User: Which surface of bacterial peptide deformylase does this nanobody cover?

Target sequence: MPKNHICLYPDEVLKIRAGEIGNIDLEIIDLAEDMKNIMYTAPGVGLAAPQVGFSRRLILVDPTANKEPGNLTTLINPVIIEQEGSDTDSEMCLSVPEVSVDVPRAERIVVQGVTLEGKEIRIEAEGFLARIFQHEIDHLDGKVILDYASHLKRSIYLKKRKKGKL

Starting nanobody: QVQLQESGGGSVQAGGSLKLSCAASGRISKGMNMGWFRQAPGQDREFVATIWWFGSTEYADSVKGRFTISRDNAKNTGYLQMNSLKPEDTAVYYCAAVIWRPGTGEEHYLYWGQGTQVTVSS

Predicted complex (target, then binder):
Amino acid sequence: MPKNHICLYPDEVLKIRAGEIGNIDLEIIDLAEDMKNIMYTAPGVGLAAPQVGFSRRLILVDPTANKEPGNLTTLINPVIIEQEGSDTDSEMCLSVPEVSVDVPRAERIVVQGVTLEGKEIRIEAEGFLARIFQHEIDHLDGKVILDYASHLKRSIYLKKRKKGKL
Amino acid sequence: QVQLQESGGGSVQAGGSLKLSCAASGRISKGMNMGWFRQAPGQDREFVATIWWFGSTEYADSVKGRFTISRDNAKNTGYLQMNSLKPEDTAVYYCAAVIWRPGTGEEHYLYWGQGTQVTVSS
């Protein structure tokens, strides 16, 4: 498992639905710690386990990128249980480098999930924080921001990736 | 697409002050971070200051205590107040912006202005 690598579109792990986590064992705790280090070194404001090669339903969100302590949220099996409004704004993704995509998201959500300590929690999020949560949850369902772009934009991006990667 | 335009550069004697402005136009993201970089002749472009979308700031050691970065989100404009200027502050100052990626290295910034000259004479 490449602990210091972020998987890049069109890697298959980014396209499949991630598996639920039934037991919070040492593997999950270690995964969360590795993801935190990768996210903060990149740097980023969110990361989902598929982006580091693990097809599991685990996300990290910190809109401050550790610039303000106490803002990291780690959620297992997150589910959006309420959403309200719609706003279109630009997004970027560590797994889809060098592009931004305009993506419609709910303006406010309530997300339910489990902490690393095993506690069920609900988080109300608005604005940019809500956008980050929705972005990371999309990764758990095999969706990336390019899925919101036109077929032409996706095709152009894929040609550039193949040319630059090969 | 975000477009950035700097203003407020000029010449000043050492010990003086200048205030730079950076007007952003086009598609402005709520998650946009704004920063300032500078480049003296024959040197690499260097980080000066950044202000994050949530309002926190970060400064290069060489300007800390003398420069203040701020922004007015209603006007989509960033500012760099430069006090106690020194001849070594002479450079072209660039406004920069990025969405989502909260870094201070120039490689993290997607949008750049054309630069404004600041000259500090002894």

Model: It covers an acidic stretch around target Asp87, Asp89 and Asp102, a hydrophobic area around Val45, Met92 and Phe128, and a loop from Pro63 to Glu68. The binder's CDR1, CDR3 and CDR2 loops face these regions, respectively. Numbering runs sequentially along each chain, without an antibody scheme. All structures and binding changes here come from computation, not laboratory measurement.

User: Does the binder mutation Phe54Tyr, in CDR2, compromise predicted binding relative to the starting design?

Model: Yes, it compromises it. Phe54 rests against target Thr64, Lys67 and Glu68, while tyrosine loses the Lys67 contact. The added hydroxyl may keep the ring from settling as closely.

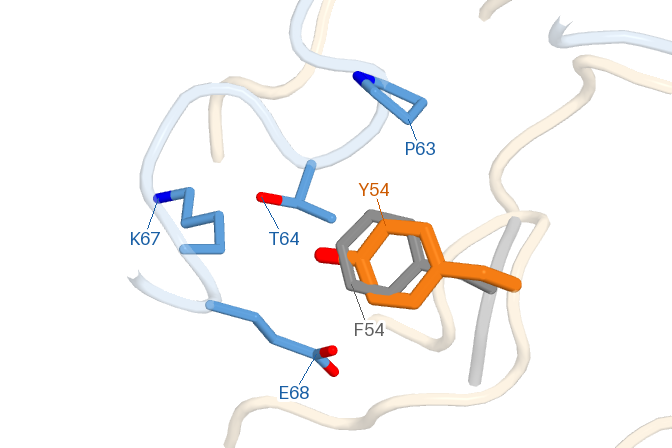
Phe54Tyr beside target Thr64, Lys67 and Glu68, with the old side chain gray, the new one orange and target residues blue. These views use one predicted model apiece and draw its polar contacts as dashes; the description keeps to bonds found in a majority of the models.

User: Does the Ser29Gly candidate, in CDR1, enhance binding to the target?

Model: No, predicted binding is about the same. Ser29 hydrogen-bonds to target Asp89, which glycine only grazes, so that bond seems dispensable. The serine stays.

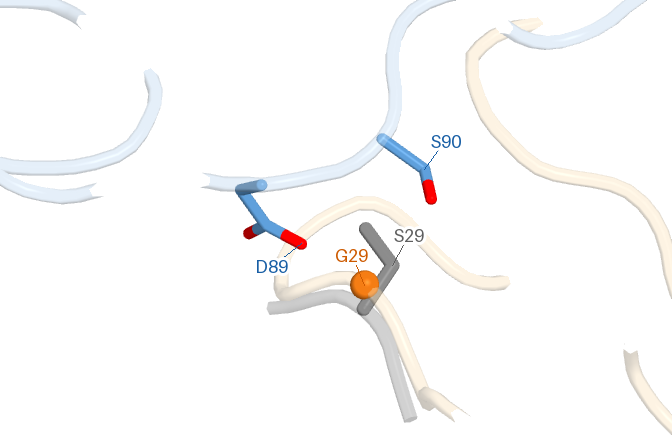
Ser29Gly near target Asp89 and Ser90.

User: I need a binder at least as good as the running best. Does Phe54Ala clear that bar?

Model: No, it is predicted to fall far short. No reliable pose emerges, perhaps because a methyl group cannot replace the ring lying against target Thr64, Lys67 and Glu68.

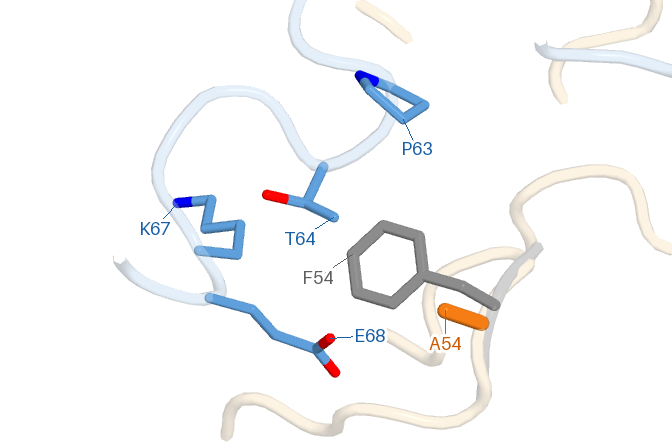
Phe54Ala overlaid on the earlier pose, near target Thr64, Lys67 and Glu68.

User: If the running best acquires Phe54Tyr together with Trp100Lys in CDR3, which direction would binding move?

Model: Sharply downward in the prediction, with no dependable pose. Trp100 contacts target Val45, Glu91, Phe128, Arg131, Ile132 and His135, and hydrogen-bonds to the Ser90 backbone. Phe54Tyr alone costs less, so lysine probably adds harm, perhaps by bringing charge among hydrophobic side chains.

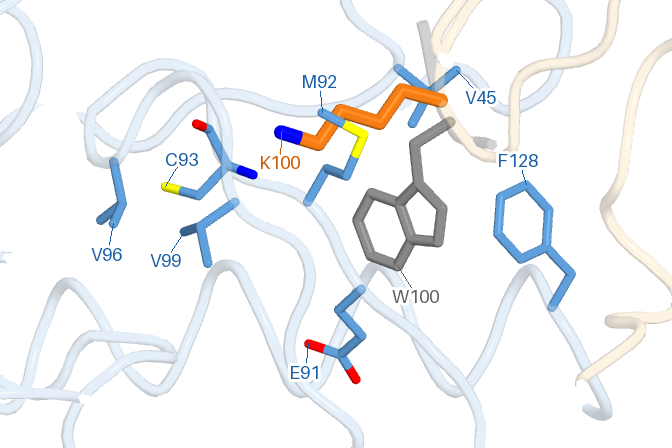
Trp100Lys overlaid on the earlier pose, near target Val45, Glu91 and Phe128.

User: Does Trp52Tyr, in CDR2, compromise binding relative to the running best?

Model: No, it is a predicted improvement and becomes the running best. Either ring lies against target Lys67. Elsewhere, binder His108 gains a hydrogen bond to the target's Ala42 backbone, while binder Pro102 loses contact with Pro43 and Gly44. The smaller ring may let CDR3 settle differently.

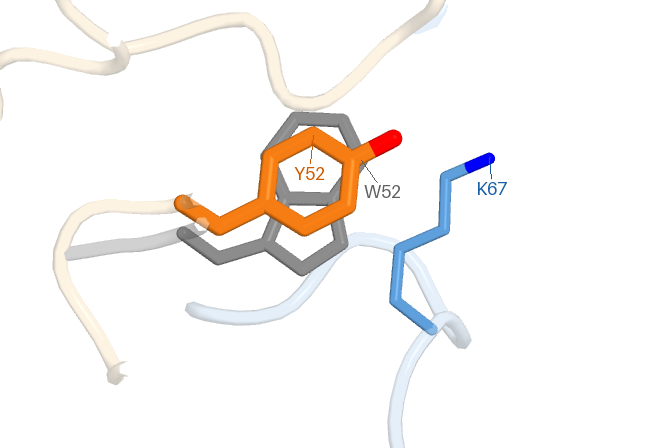
Trp52Tyr beside target Lys67.

User: Does the Phe54Pro candidate enhance binding?

Model: No, predicted binding drops steeply, and the binder cannot be placed with confidence. Proline removes the aromatic surface facing target Thr64, Lys67 and Glu68, and may also distort CDR2.

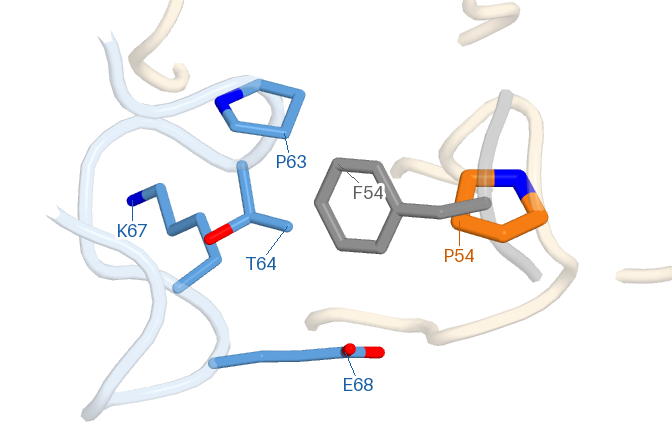
Phe54Pro overlaid on the earlier pose, near target Thr64, Lys67 and Glu68.

User: Does Pro102Ala, in CDR3, at least match the running best?

Model: No, it is expected to fall short. Pro102 nestles against target Val45 and Ala65, whereas alanine only brushes Pro43, Thr64, Ala65 and Lys67. Proline likely supplies both nonpolar contact and loop stiffness.

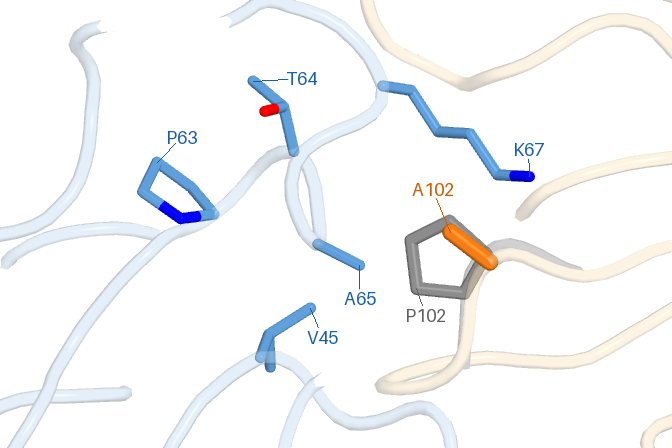
Pro102Ala near target Val45, Ala65 and Lys67.

User: Suppose the running best acquires Tyr52His and, in CDR3, Leu110Arg. Which way would binding move?

Model: Far downward, by the prediction. Histidine scarcely reaches target Lys67, and arginine gives up leucine's close fit against target Met92 and Glu98. Binder Ser56 and His108 also lose their hydrogen bonds to Glu68 and Ala42, and binder Arg101 leaves Leu94. Both replacements are more polar, but their effects cannot be separated.

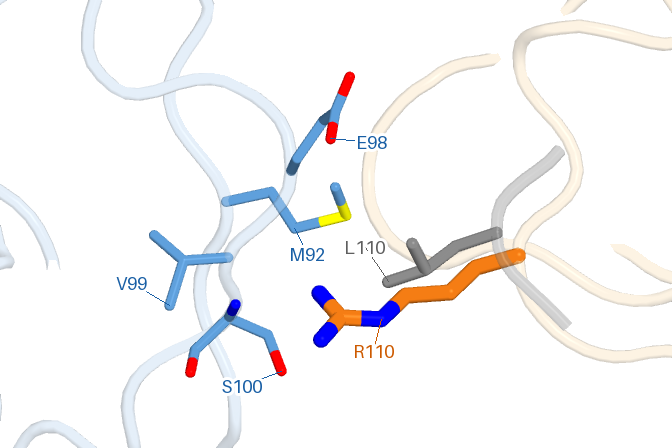
Leu110Arg near target Met92, Glu98 and Val99.

User: Do Arg27Ile and Ser29Gln together, both in CDR1, compromise binding?

Model: Yes, severely in the model, which finds no trustworthy pose. Isoleucine cannot make Arg27's salt bridge to target Asp102, and glutamine may be too long for Ser29's bond to Asp89. The lost charge is a plausible cause, though neither mutation is tested alone.

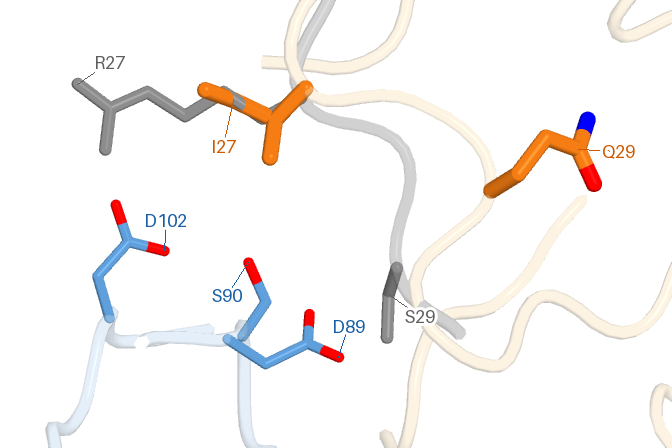
Arg27Ile and Ser29Gln overlaid on the earlier pose, near target Asp89 and Asp102.

User: Does Gly103Ser, in CDR3, enhance binding?

Model: Yes, it enhances predicted binding and is carried forward. Glycine only skims target Pro43 and Lys67, while serine sits against Pro43. A small side chain may fill a gap and steady the loop.

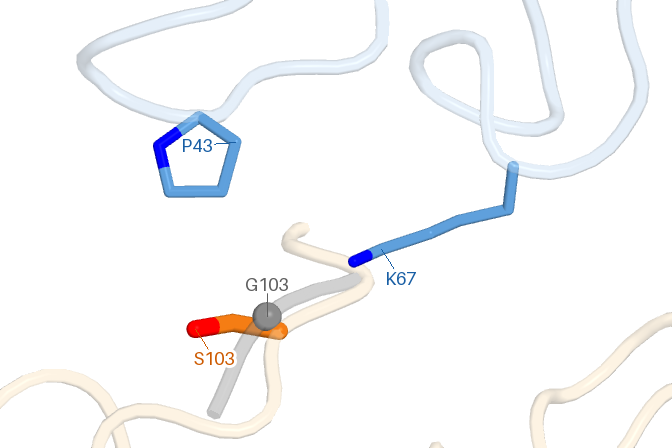
Gly103Ser near target Pro43 and Lys67.

User: With the running best as the bar, does Arg101Glu in CDR3 clear it?

Model: No, it falls short in the prediction. Arg101 hydrogen-bonds to the backbone of target Ala42 and Pro43 and leans on Leu94. Glutamate is shorter and cannot donate such bonds, which probably explains the decline. Binder Ser103 also leaves Pro43, and His108 loses its bond to Ala42.

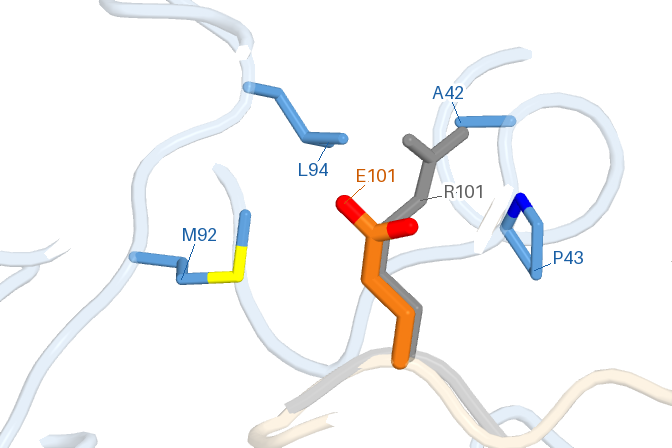
Arg101Glu near target Ala42, Pro43 and Leu94.

User: If the running best acquires Tyr52Phe and, in CDR3, Ile99Val, where does binding go?

Model: Steeply downward, the model suggests, with no credible pose. The ring facing target Lys67 loses its hydroxyl, and the side chain against target Ser90, Glu91 and Met92 loses a carbon. These contacts do not explain so large a drop, and either mutation could be responsible.

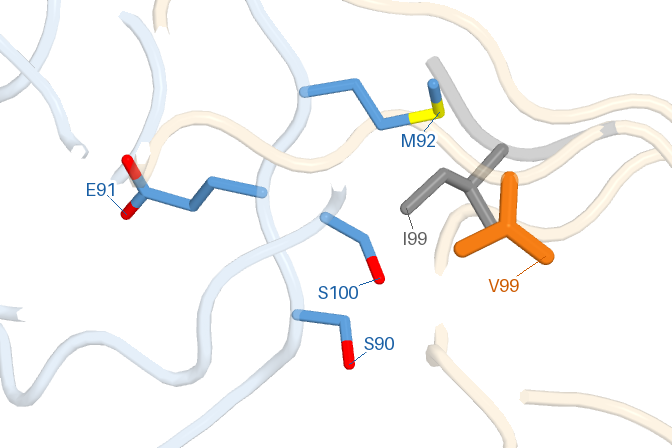
Ile99Val overlaid on the earlier pose, near target Ser90, Glu91 and Met92.

User: Does Lys30Arg, in CDR1, compromise binding?

Model: Yes, the predicted loss is large, and the pose becomes uncertain. Lys30 forms a salt bridge with target Asp87, and its backbone hydrogen-bonds to Asp89. Arginine keeps the charge, so its bulkier tip may be the problem.

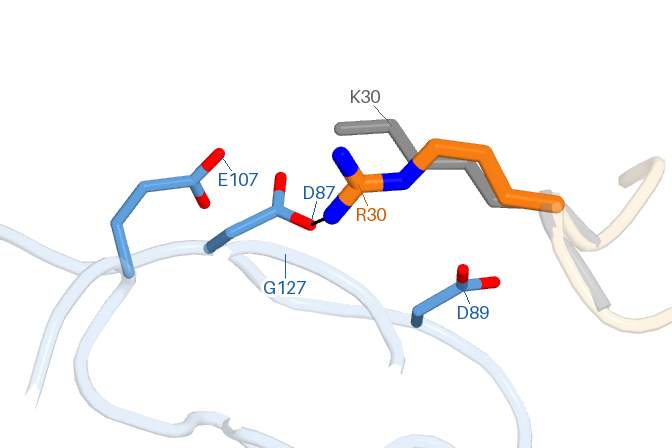
Lys30Arg near target Asp87 and Asp89.

User: Does Phe54Tyr enhance binding now that the binder carries Tyr52 and Ser103?

Model: No, it greatly reduces predicted binding, leaving no reliable pose. The site at target Thr64, Lys67 and Glu68 again appears to prefer an unmodified phenyl ring.

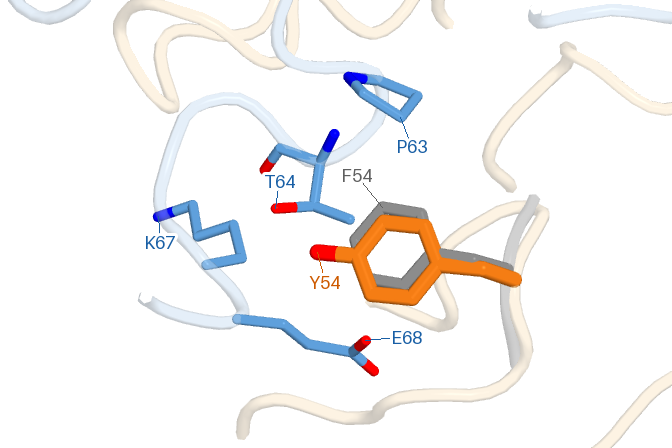
Phe54Tyr overlaid on the earlier pose, near target Thr64, Lys67 and Glu68.

User: I still need to equal the running best. Does Trp100Gly with Gly105Thr, both in CDR3, clear that bar?

Model: Yes, it is predicted to surpass it, and both mutations are kept. Tryptophan's broad contacts shrink to a light touch on target Val45 and Phe128, and position 105 has no consistent target contact before or after. Binder Ile99 trades Glu91 for Phe128, Leu110 gains Val99, and Ser29 loses its bond to Asp89. Removing the large ring may let neighbors fit better, or threonine may shape the loop; neither can be credited alone.

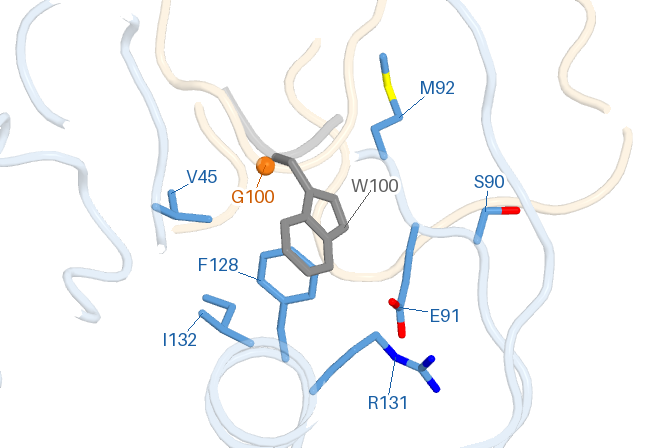
Trp100Gly near target Val45, Glu91 and Phe128.

User: Were the running best to acquire Ser103Arg, which direction would binding move?

Model: Well downward, as modelled. Arginine keeps serine's contact with target Pro43 and adds a hydrogen bond to the Ala42 backbone, but binder Pro102 comes away from target Val45 and Thr64. The long side chain probably displaces its neighbor, costing more than the new bond returns.

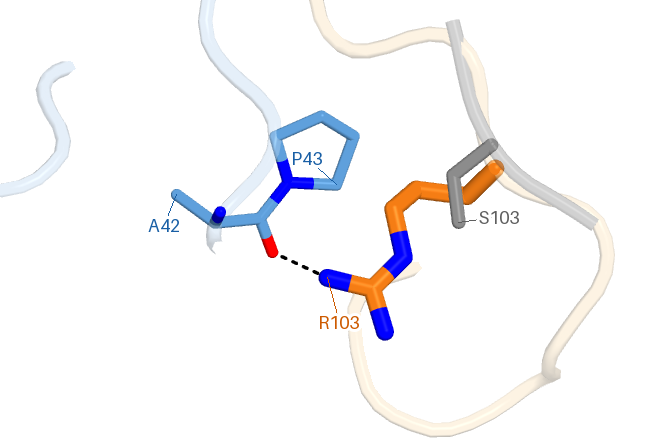
Ser103Arg beside target Ala42 and Pro43.

User: Do Ser29Arg and Gly31Asp together, in CDR1, compromise binding?

Model: Yes, predicted binding weakens. Both positions start with only glancing contacts. Arg29 forms a salt bridge with target Asp87, and Asp31 lies against Phe128 and bonds to its backbone. However, the pose shifts: binder Arg101 picks up Met92, and binder Arg27 abandons Asp102 and the Thr88 backbone for Asp87. The new contacts apparently do not repay that rearrangement.

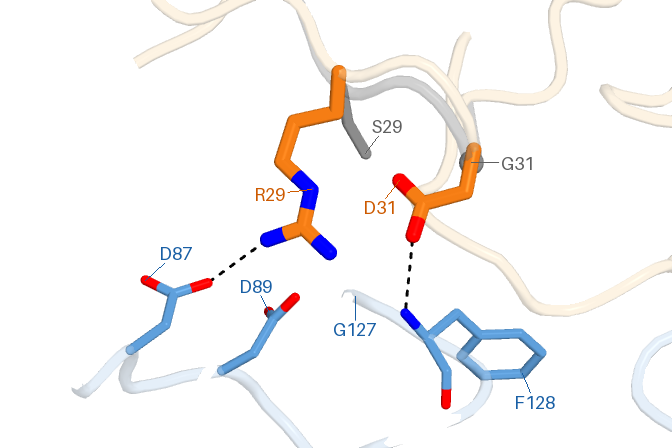
Ser29Arg and Gly31Asp, with the old binder overlaid on the new pose, near target Asp87, Asp89 and Phe128.

User: Does the Lys30Val candidate enhance binding?

Model: No, predicted binding is essentially unaltered, so lysine stays. Valine gives up the salt bridge to target Asp87, keeps the backbone bond to Asp89 and gains contact with Phe128. Nonpolar packing may offset the lost charge pair.

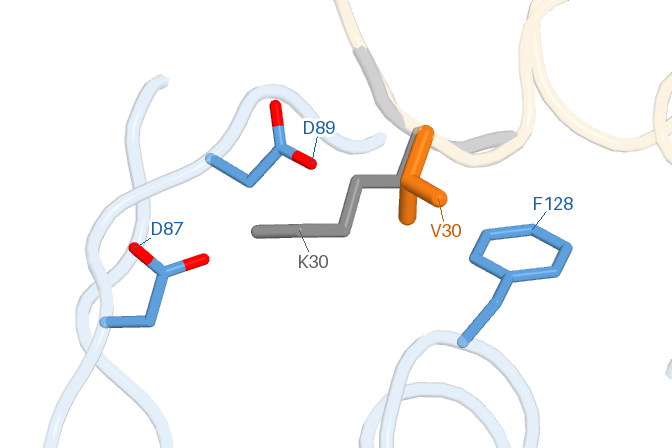
Lys30Val near target Asp87, Asp89 and Phe128.

User: Which design is best overall?

Model: The one carrying Trp52Tyr, Trp100Gly, Gly103Ser and Gly105Thr. Its interface is modelled confidently, and its predicted binding is far better than the start's.

Final nanobody: QVQLQESGGGSVQAGGSLKLSCAASGRISKGMNMGWFRQAPGQDREFVATIYWFGSTEYADSVKGRFTISRDNAKNTGYLQMNSLKPEDTAVYYCAAVIGRPSTTEEHYLYWGQGTQVTVSS

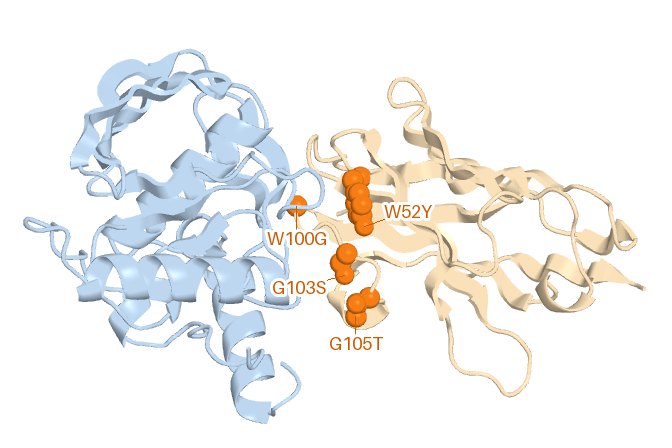
The final complex, with the target pale blue, the binder pale orange and side chains that differ from the start as orange spheres.

User: What does this target want from a binder?

Model: Against the target's Pro63 to Glu68 loop, the predictions favor aromatic rings, specifically binder Phe54 and Tyr52. Binder Trp53, Ser56 and Glu58 also engage that loop, though they are never varied.

In CDR3, they favor a long hydrogen-bond donor, Arg101, for the target's Ala42 and Pro43 backbone, followed by rigid Pro102 and small Ser103. Hydrophobic Ile99 and Leu110 cover target Met92, though they are changed only in pairs. Position 100 needs no large ring, at least when Gly100 comes with Thr105.

On the acidic stretch, the favored designs keep binder Arg27 paired with target Asp102. Position 29 tolerates glycine, and position 30 accepts lysine or valine.

The predictions argue against tyrosine, alanine or proline at binder position 54, glutamate at 101, alanine at 102, and arginine at 30 or 103. They also discourage adding polar contacts that pull established ones out of place.